# Design review: an antibody Fv against a TusE/DsrC/DsvC family sulfur relay protein

## The starting design and how it sat

The starting design was an antibody Fv that sat with its three heavy-chain CDR loops against a largely helical face of the target, a TusE/DsrC/DsvC family sulfur relay protein from Desulforegula conservatrix. All structures and outcomes described here were predicted by computation, and none was measured in an experiment.

Target sequence: MATNVDFQGKTFVVDEDGFLEDFNTYTAEWVDYCKKEEGIETLSDEHWQVINVLQDYYKKNGIAPMVRVLSKLTGFKLKHIYELFPSGPGKGACKMAGLPKPTGCV

Starting design: VH: EVQLVESGGGLVQPGGSLRLSCAASGFRLILYDMNWVRQAPGKGLEWVANIQSLFGDVYYVDSVRGRFTISRDNAKNSLYLQMNSLRAEDTAVYYCAREALGPRVDYDNRFDYWGQGTLVTVSS VL: DIQMTQSPSTLSASVGDRVTITCRASQSINNYLAWYQQKPRKAPKLLIYKASSLESGVPSRFSGSGSGTEFTLTISSLQPDDFATYYCQQTLTVFTTFGGGTKVEIK

A model of the two together, with the target as the first chain:
Amino acid sequence: MATNVDFQGKTFVVDEDGFLEDFNTYTAEWVDYCKKEEGIETLSDEHWQVINVLQDYYKKNGIAPMVRVLSKLTGFKLKHIYELFPSGPGKGACKMAGLPKPTGCV
Amino acid sequence: EVQLVESGGGLVQPGGSLRLSCAASGFRLILYDMNWVRQAPGKGLEWVANIQSLFGDVYYVDSVRGRFTISRDNAKNSLYLQMNSLRAEDTAVYYCAREALGPRVDYDNRFDYWGQGTLVTVSS
Amino acid sequence: DIQMTQSPSTLSASVGDRVTITCRASQSINNYLAWYQQKPRKAPKLLIYKASSLESGVPSRFSGSGSGTEFTLTISSLQPDDFATYYCQQTLTVFTTFGGGTKVEIK
């Protein structure tokens, strides 16, 4: 069931778990919203490396990468991805990247 | 510390070939859009080629399309420019340059790190 | 193809002067403009991106402004270290283009 999230003058349509319904509605304000929810004040280069890999993979393949594929592509061990995104690769990284709720990012 | 080091420049005759290398350290090259930029003696900067992060889509300035090939070797963390059918107007210092990261929807193609350059001279 | 026109091509100034360099795009590039400094026989160094954002480690005497087709780089008080050539770059497209450069000479 889709709902709305309003943040900084933008409205985002999200699913029941808070993921963007349509990746094409992703904006910089969505990142600002998600980092506030994660308690991350400033995204590092390593955060952006994960986000960009997720978005590029999704644009190419139509789905999010499996966690071990994400780890291989970024070169980050799963533990480090959890250090970067406390809610994990799915609810943290994939959500912040604007991807729909993934089956593979756990 | 981020570092880019070009090599492979030199003197070559028109119609010849040369391969430039750019060794990257302090970051994983596959995660960034990478560029070659050249500067003819006493002239301005001219963008030459781009290879996109991850899946490696490539783009070239019109004057080199079909003659130059940008590539990378992720195991060696190195960027390459294969230059074929060289012409006098290709004479320049060639720089490799890294694009900065940022949100894809507001992404700008700015170059945050550059190598020292390698001189290519095409002369008979 | 987006052409970038930079003026002046050469500028002479004294230490302490306010220096202004301009860059014009052949079509709107919104705020997707970067400025670089290049000293003789050295690689360019990024100063400003997105027209007005200062790159980390760049002195605050450098500032950028403009949007659309008209952009400026300002050095509020020229220092001896600022002798260099300055280039603008449209960063809107992957087919990125540079201005012709402005050489700043210290009197």
């Amino acid at each position: 069931m889709a709902t709305n999230v309003d943040f900084q003058g933008k409205t985002f349509v999200v699913d029941e778990d808070g993921f963007l319904e349509d990746f094409n509605t992703y904006t910089a304000e969505w990142v600002d919203y998600c980092k506030k929810e994660e308690g991350i004040e400033t995204l590092s280069d390593e955060h952006w490396q994960v986000i960009n890999v997720l978005q590029d993979y999704y644009k190419k393949n139509g789905i999010a990468p499996m966690v071990r594929v994400l780890s291989k592509l970024t070169g980050f061990k799963l533990k480090h991805i959890y250090e970067l995104f406390p809610s994990g690769p799915g609810k943290g990284a994939c959500k912040m990247a604007g991807l729909p709720k993934p089956t593979g990012c756990v | 510390e981020v570092q880019l080091v070009e090599s492979g420049g030199g003197l070559v005759q028109p119609g010849g070939s040369l391969r430039l290398s750019c060794a990257a350290s302090g970051f994983r090259l596959i995660l960034y859009d990478m560029n070659w930029v050249r500067q003819a003696p006493g002239k301005g900067l001219e963008w030459v080629a781009n290879i996109q992060s991850l899946f490696g889509d490539v783009y070239y300035v019109d004057s080199v399309r079909g003659r130059f090939t940008i590539s990378r070797d992720n195991a060696k963390n190195s960027l390459y420019l294969q230059m074929n059918s060289l012409r006098a107007e290709d004479t320049a210092v060639y720089y490799c340059a890294r694009e900065a990261l940022g949100p894809r929807v507001d992404y700008d193609n700015r170059f945050d790190y550059w190598g020292q350059g390698t001189l290519v001279t095409v002369s008979s | 193809d987006i052409q970038m026109t930079q003026s002046p091509s050469t500028l002479s100034a004294s230490v302490g002067d306010r220096v202004t360099i301009t860059c014009r795009a052949s079509q709107s590039i919104n705020n997707y403009l970067a400025w670089y400094q290049q000293k003789p026989r050295k690689a360019p160094k990024l100063l400003i991106y997105k027209a007005s954002s200062l790159e980390s480690g760049v002195p605050s005497r450098f500032s950028g402004s403009g949007s659309g087709t008209e952009f400026t780089l300002t050095i509020s008080s020229l220092q001896p270290d600022d002798f260099a050539t300055y280039y603008c770059q449209q960063t809107l497209t992957v087919f990125t283009t540079f201005g012709g450069g402005t050489k700043v000479e210290i009197k």

Residues are numbered sequentially along each chain, not by an antibody scheme. In CDR-H1, heavy Arg28 hydrogen-bonded to the backbone of target Leu73 and Thr74, while heavy Leu31 and Tyr32 met target Gln49. In CDR-H2, heavy Ser53 hydrogen-bonded to target Asp56, heavy Leu54 rested on target Val53, and heavy Phe55 lay against target Asp56, Tyr57 and Lys60.

In CDR-H3, heavy Leu101 and Pro103 leaned on target Trp48, and heavy Val105 reached target Tyr26 and Thr27. Heavy Arg104 lay along target Asn52 and formed a salt bridge with target Asp56. Each design was made from the best one so far, called the parent.

## The tip of CDR-H3

Heavy R104F ranked worse than the parent. Phenylalanine has no charge with which to continue the arginine's salt bridge to target Asp56. That loss may have mattered, but the design could not be placed reliably on the target, so its contacts were unknown.

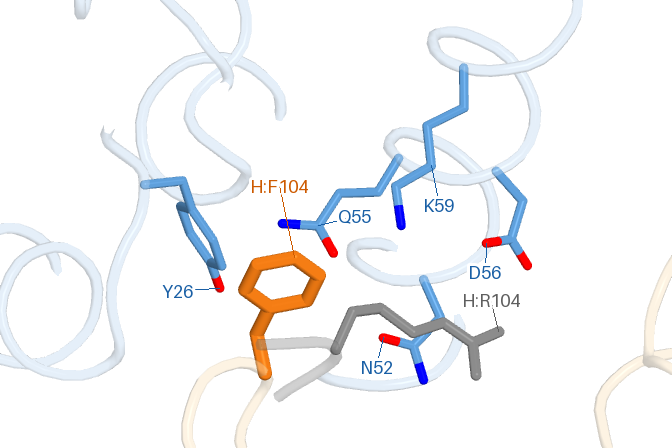
Heavy R104F laid onto the parent's pose near target Asn52 and Asp56, with the old side chain gray, the new one orange and target residues blue. Only one of the repeated predictions is pictured each time, with dashes for its possible hydrogen bonds; only those that persist from model to model count as bonds in the text.

Heavy R104P also scored below the parent, and its position was again uncertain. Proline lacks the reach and charge that arginine had brought to target Asn52 and Asp56, and it may also have restricted the loop's backbone.

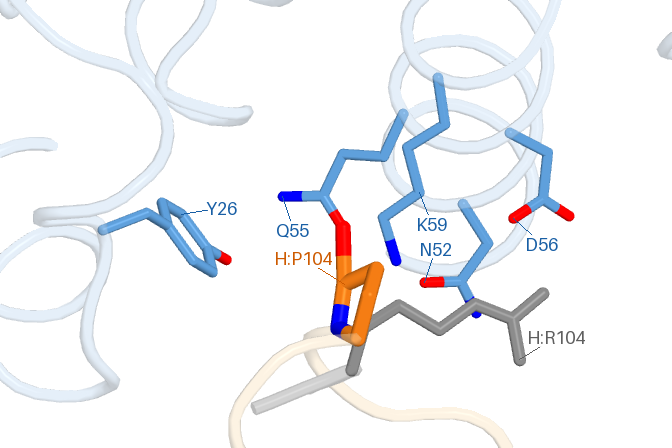
Heavy R104P beside target Asn52, Gln55 and Asp56.

The combination of heavy S53A, P103S, R104K and V105I was predicted to be damaging. It kept a positive charge at heavy 104, but removed the hydroxyl bonded to target Asp56 and the proline ring on target Trp48, and enlarged the side chain by target Tyr26. With no dependable structure, no single mutation could be blamed.

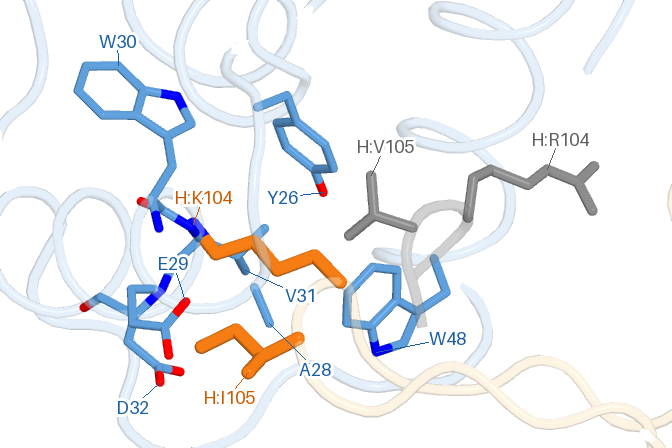
Heavy R104K and V105I laid onto the parent's pose near target Tyr26, Ala28 and Trp48.

## CDR-H1, CDR-H2 and CDR-H3 along the target helices

Heavy R28K ranked below the parent, and no clear binding mode emerged. Since lysine preserves the charge, the likely difference was arginine's flat guanidinium group, which can donate hydrogen bonds to neighbouring backbone carbonyls such as those of target Leu73 and Thr74.

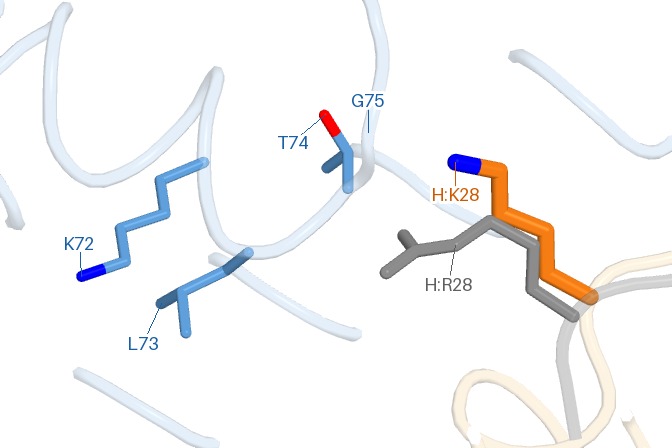
Heavy R28K next to target Lys72, Leu73, Thr74 and Gly75.

Pairing heavy L31N with R104S gave a worse-ranking design. A polar amide replaced the leucine on target Gln49, and a short, neutral serine replaced the arginine paired with target Asp56. Either could have been costly, and the complex was too uncertain to show which.

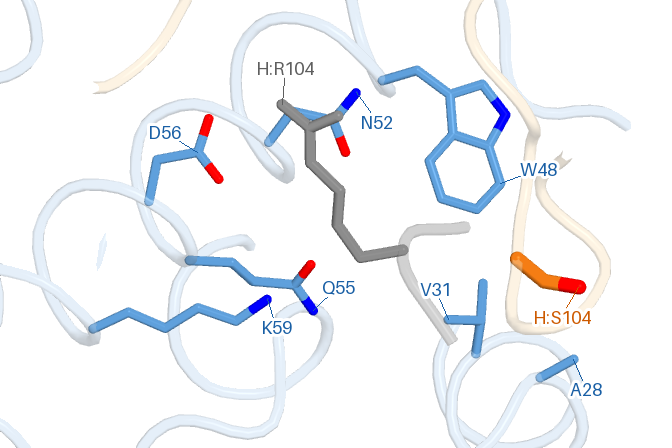
Heavy R104S laid onto the parent's pose near target Asn52, Gln55 and Asp56.

Heavy F55L was predicted to be damaging. The phenyl ring had spanned target Asp56, Tyr57 and Lys60, where an aromatic ring and a lysine's hydrocarbon stem offer a broad surface. Leucine presumably covered less of it, although no trustworthy structure confirmed this.

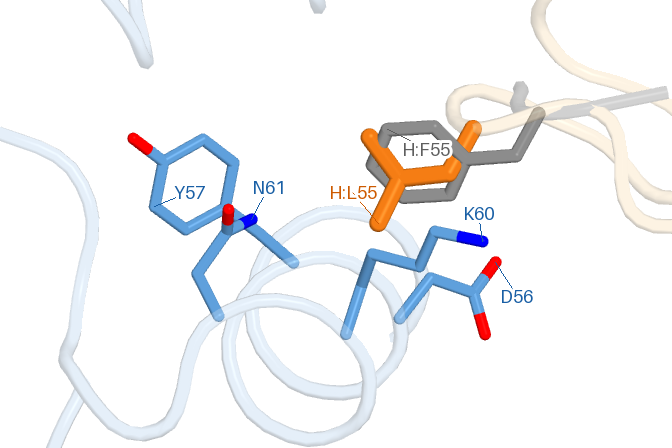
Heavy F55L with target Asp56, Tyr57, Lys60 and Asn61.

Heavy F55V with G102R scored below the parent and left the binding geometry unresolved. Valine shrank the side chain on the same patch, while a long, charged arginine replaced a glycine that had only grazed target Trp48 and Asn52. Lost packing and new crowding were both plausible causes.

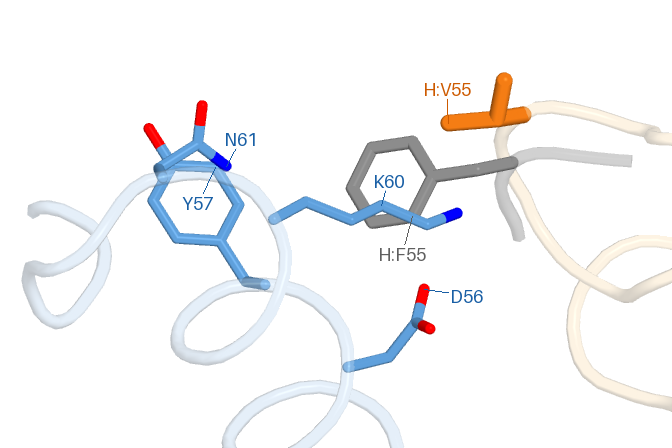
Heavy F55V near target Asp56, Tyr57 and Lys60.

Heavy L31R with P103E ranked worse. Both mutations put charges where nonpolar side chains had lain, against target Gln49 and Trp48 respectively. Shielding a charge from water is costly without a suitable partner, which may explain the result, but the new contacts could not be established.

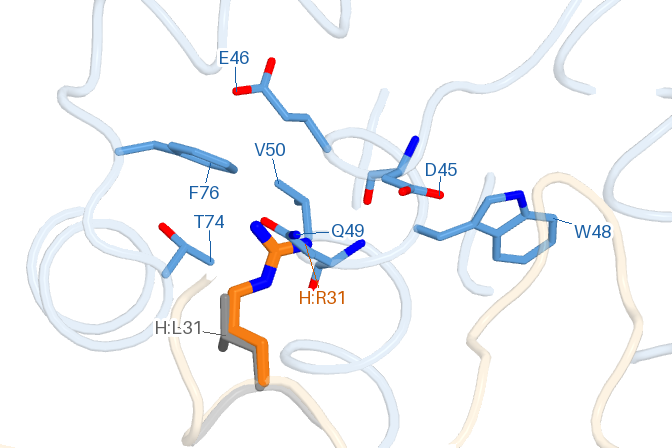
Heavy L31R laid onto the parent's pose near target Asp45, Glu46, Gln49 and Thr74.

## Loop positions off the contact surface

Heavy E99T ranked better and became the parent. Neither the glutamate nor the threonine at this CDR-H3 position made a lasting contact with the target, and elsewhere heavy Ser53 lost its hydrogen bond to target Asp56. The contacts did not explain the improvement, though removing a charge may have changed how the loop settled.

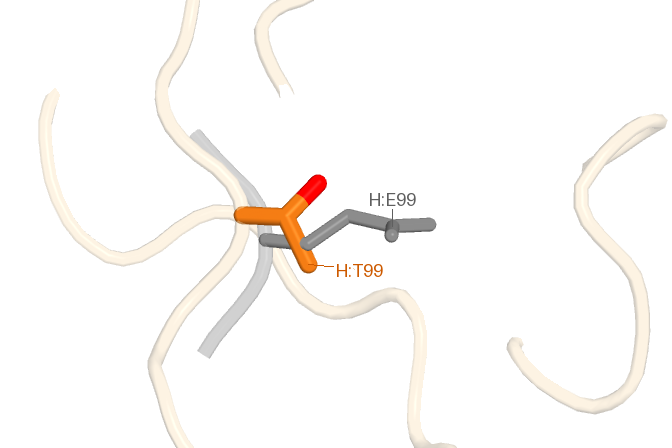
Heavy E99T, with no target residue close enough to be drawn.

Heavy D33P with light N30S was predicted to be advantageous, and both were carried forward. Neither position engaged the target consistently, before or after. Elsewhere, heavy Ser53 regained its bond to target Asp56 and heavy Arg104 met target Gln55, while heavy Leu101 lost contact with target Asp45. The benefit was probably indirect and could not be assigned to either mutation.

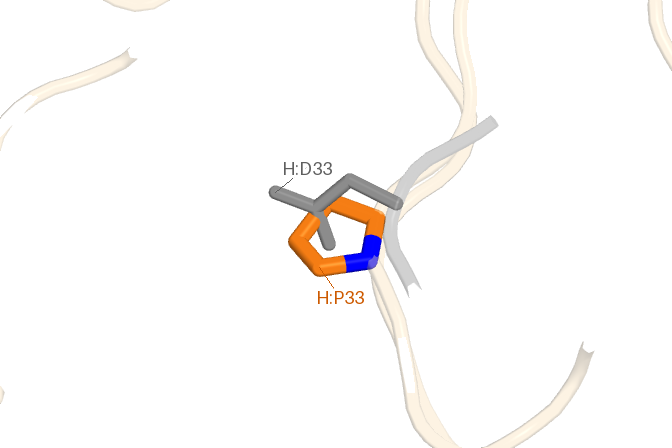
Heavy D33P, with no target residue within drawing range.

## CDR-H2 and the surface around target Asp56

Heavy L54F with F55M scored far below the parent and yielded no reliable complex. The leucine had fitted against target Val53 and Leu73, an aliphatic patch where a phenyl ring may have been too bulky. Methionine meanwhile replaced the ring against target Tyr57 with a flexible chain.

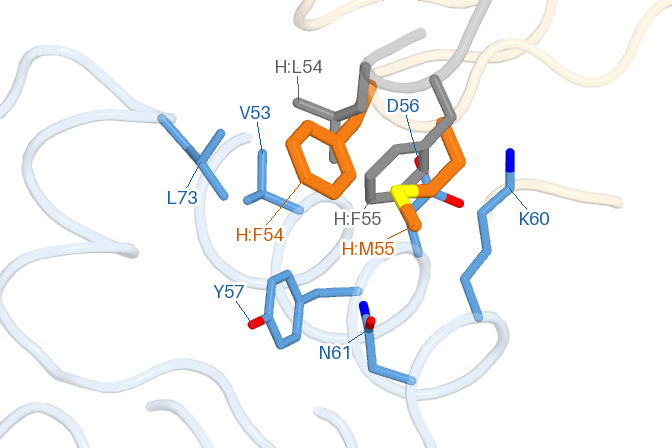
Heavy L54F and F55M among target Val53, Asp56, Tyr57, Lys60 and Leu73.

Heavy S53A, V58T and N109H with light T93S ranked far better, and this design became the parent. Alanine gave up the serine's hydrogen bond and only brushed target Asp56; the other mutated positions had no persistent target contact in either form.

The contacts of CDR-H3 shifted as well. Heavy Arg104 left target Asn52, Gln55 and Asp56 to lie against target Tyr26. Heavy Pro103 gained a backbone hydrogen bond to that tyrosine and contact with target Ala28. This arrangement may have outweighed the lost salt bridge, which was evidently dispensable here. No mutation could be credited alone, and heavy S53A had also appeared in an earlier combination that ranked worse.

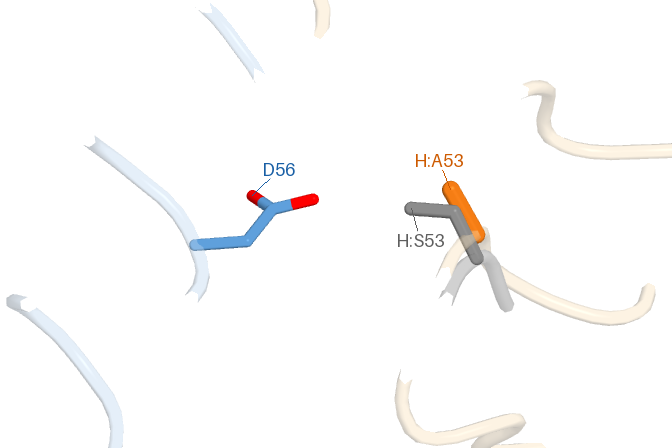
Heavy S53A beside target Asp56.

## CDR-H3 around target Trp48 and Asn52

Heavy G102T was predicted to be severely damaging. Threonine kept the backbone hydrogen bond that glycine now made to target Asn52, but heavy Pro103 traded its bond to target Tyr26 for simple packing and left target Ala28. Heavy Tyr32 also lost its packing against target Gln49. New contacts from heavy Arg104 to target Asn52 did not compensate, suggesting that the loop fitted best without a side chain at heavy 102.

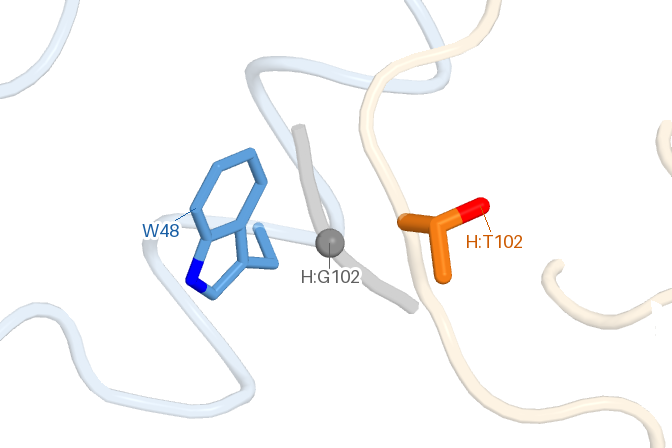
Heavy G102T next to target Trp48.

Heavy R28T with P103I ranked far worse. Isoleucine kept the proline's contacts, added packing against target Tyr26 and Val31, and gained a backbone hydrogen bond to target Gln55. The short threonine, however, lost the arginine's bonds to target Leu73 and Thr74. That loss may have dominated, though giving up proline's rigidity could also have contributed.

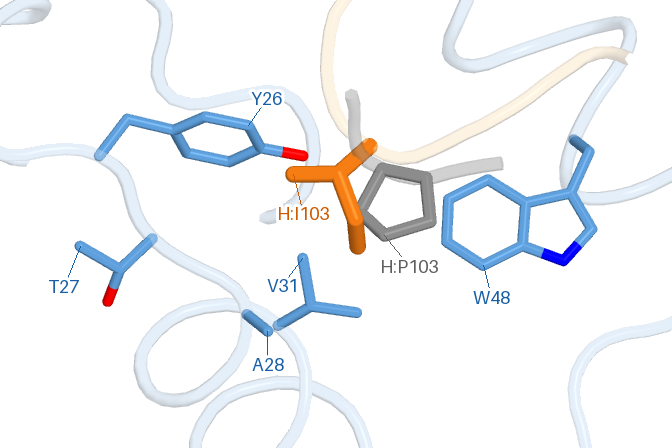
Heavy P103I among target Tyr26, Ala28, Val31 and Trp48.

Heavy R98W with G102Y scored far below the parent, and its placement was unreliable. The arginine had made only glancing contact with target Asp45, whereas the glycine's backbone had bonded to target Asn52. Crowding by tyrosine would fit the other results at heavy 102, but the tryptophan's share was unknown.

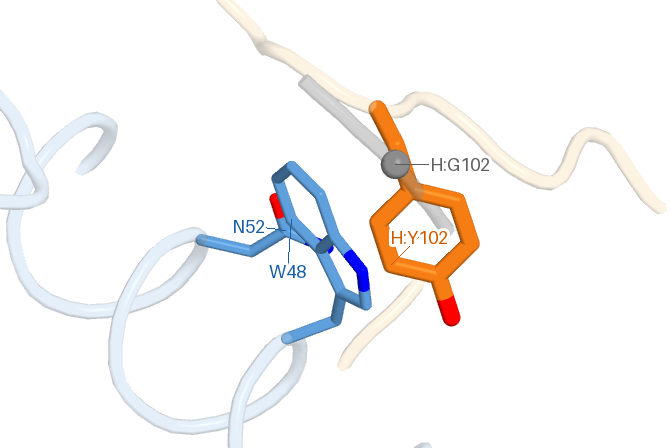
Heavy G102Y near target Trp48 and Asn52.

## CDR-H1 and CDR-H2 around target Leu73

Heavy L54P ranked far worse than the parent. Proline lost the leucine's hydrophobic contacts with target Val53 and Leu73 and merely skimmed target Asp56. Heavy Arg28 also lost its bond to the backbone of target Leu73, suggesting that the two loops supported each other there.

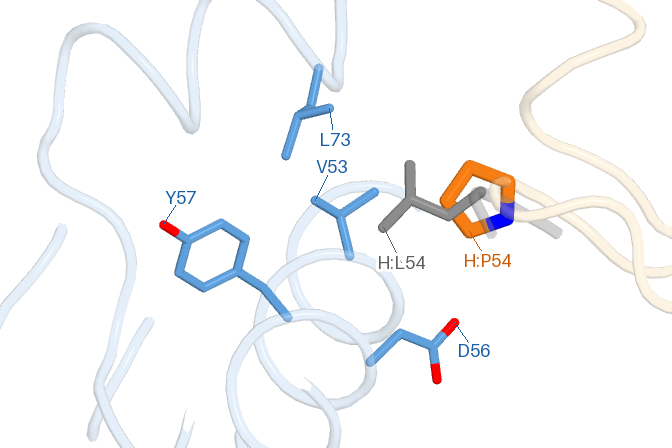
Heavy L54P with target Val53, Asp56, Tyr57 and Leu73.

Heavy R28K, L29I, A53S and H109N together were predicted to be strongly damaging. Lysine lost the backbone bonds and scarcely reached target Thr74 and Gly75, while heavy 29 and 109 still made no stable contact. The restored heavy Ser53 bonded to target Asp56 again, and heavy Arg104 returned from target Tyr26 to Asn52 and Asp56. Heavy Val105 met target Tyr26, but heavy Pro103 lost its bond there. Recovering the starting salt bridge was thus not enough, although the effects of the mutations could not be separated.

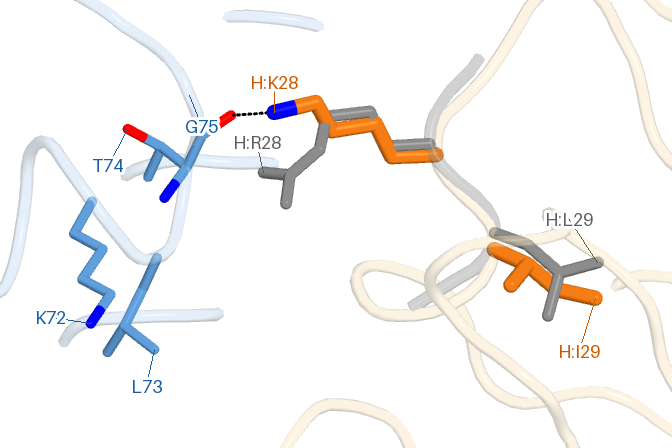
Heavy R28K and L29I near target Leu73, Thr74 and Gly75.

## The interface as a whole

The best design carried heavy D33P, S53A, V58T, E99T and N109H with light N30S and T93S. It ranked far better than the start, and its interface was predicted with confidence. Of the mutated positions, only heavy 53 had held a steady target contact, so much of the gain was probably indirect.

Final design: VH: EVQLVESGGGLVQPGGSLRLSCAASGFRLILYPMNWVRQAPGKGLEWVANIQALFGDTYYVDSVRGRFTISRDNAKNSLYLQMNSLRAEDTAVYYCARTALGPRVDYDHRFDYWGQGTLVTVSS VL: DIQMTQSPSTLSASVGDRVTITCRASQSISNYLAWYQQKPRKAPKLLIYKASSLESGVPSRFSGSGSGTEFTLTISSLQPDDFATYYCQQTLSVFTTFGGGTKVEIK

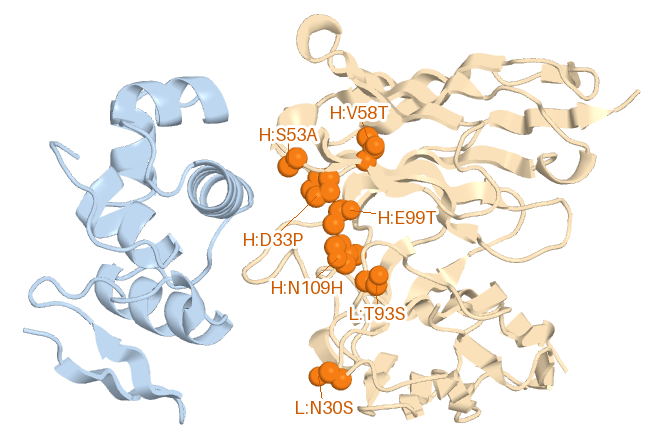
The whole final complex, with the target pale blue, the binder pale orange and side chains that differ from the start as orange spheres.

## What the target wants from a binder

The predictions favored an interface carried by the heavy chain. In CDR-H1, that meant arginine at heavy 28 for the backbone of target Leu73 and Thr74, with heavy Leu31 and Tyr32 on target Gln49. In CDR-H2, it meant an aliphatic leucine at heavy 54 for target Val53 and Leu73, and an aromatic phenylalanine at heavy 55 across target Asp56, Tyr57 and Lys60.

In CDR-H3, the favored arrangement placed nonpolar heavy Leu101 and Pro103 on target Trp48, with heavy Gly102 between them bonding to target Asn52. Heavy Pro103 and Arg104 both engaged target Tyr26, and the arginine needed no salt bridge to target Asp56. Heavy Tyr32 and Leu101 were never varied, so their roles rested on contacts alone.

The predictions disfavored lysine for arginine at heavy 28, proline at heavy 54, nonaromatic replacements at heavy 55, added bulk at heavy 102, and phenylalanine or proline at heavy 104. They favored keeping the main contact residues and varying the loop positions around them.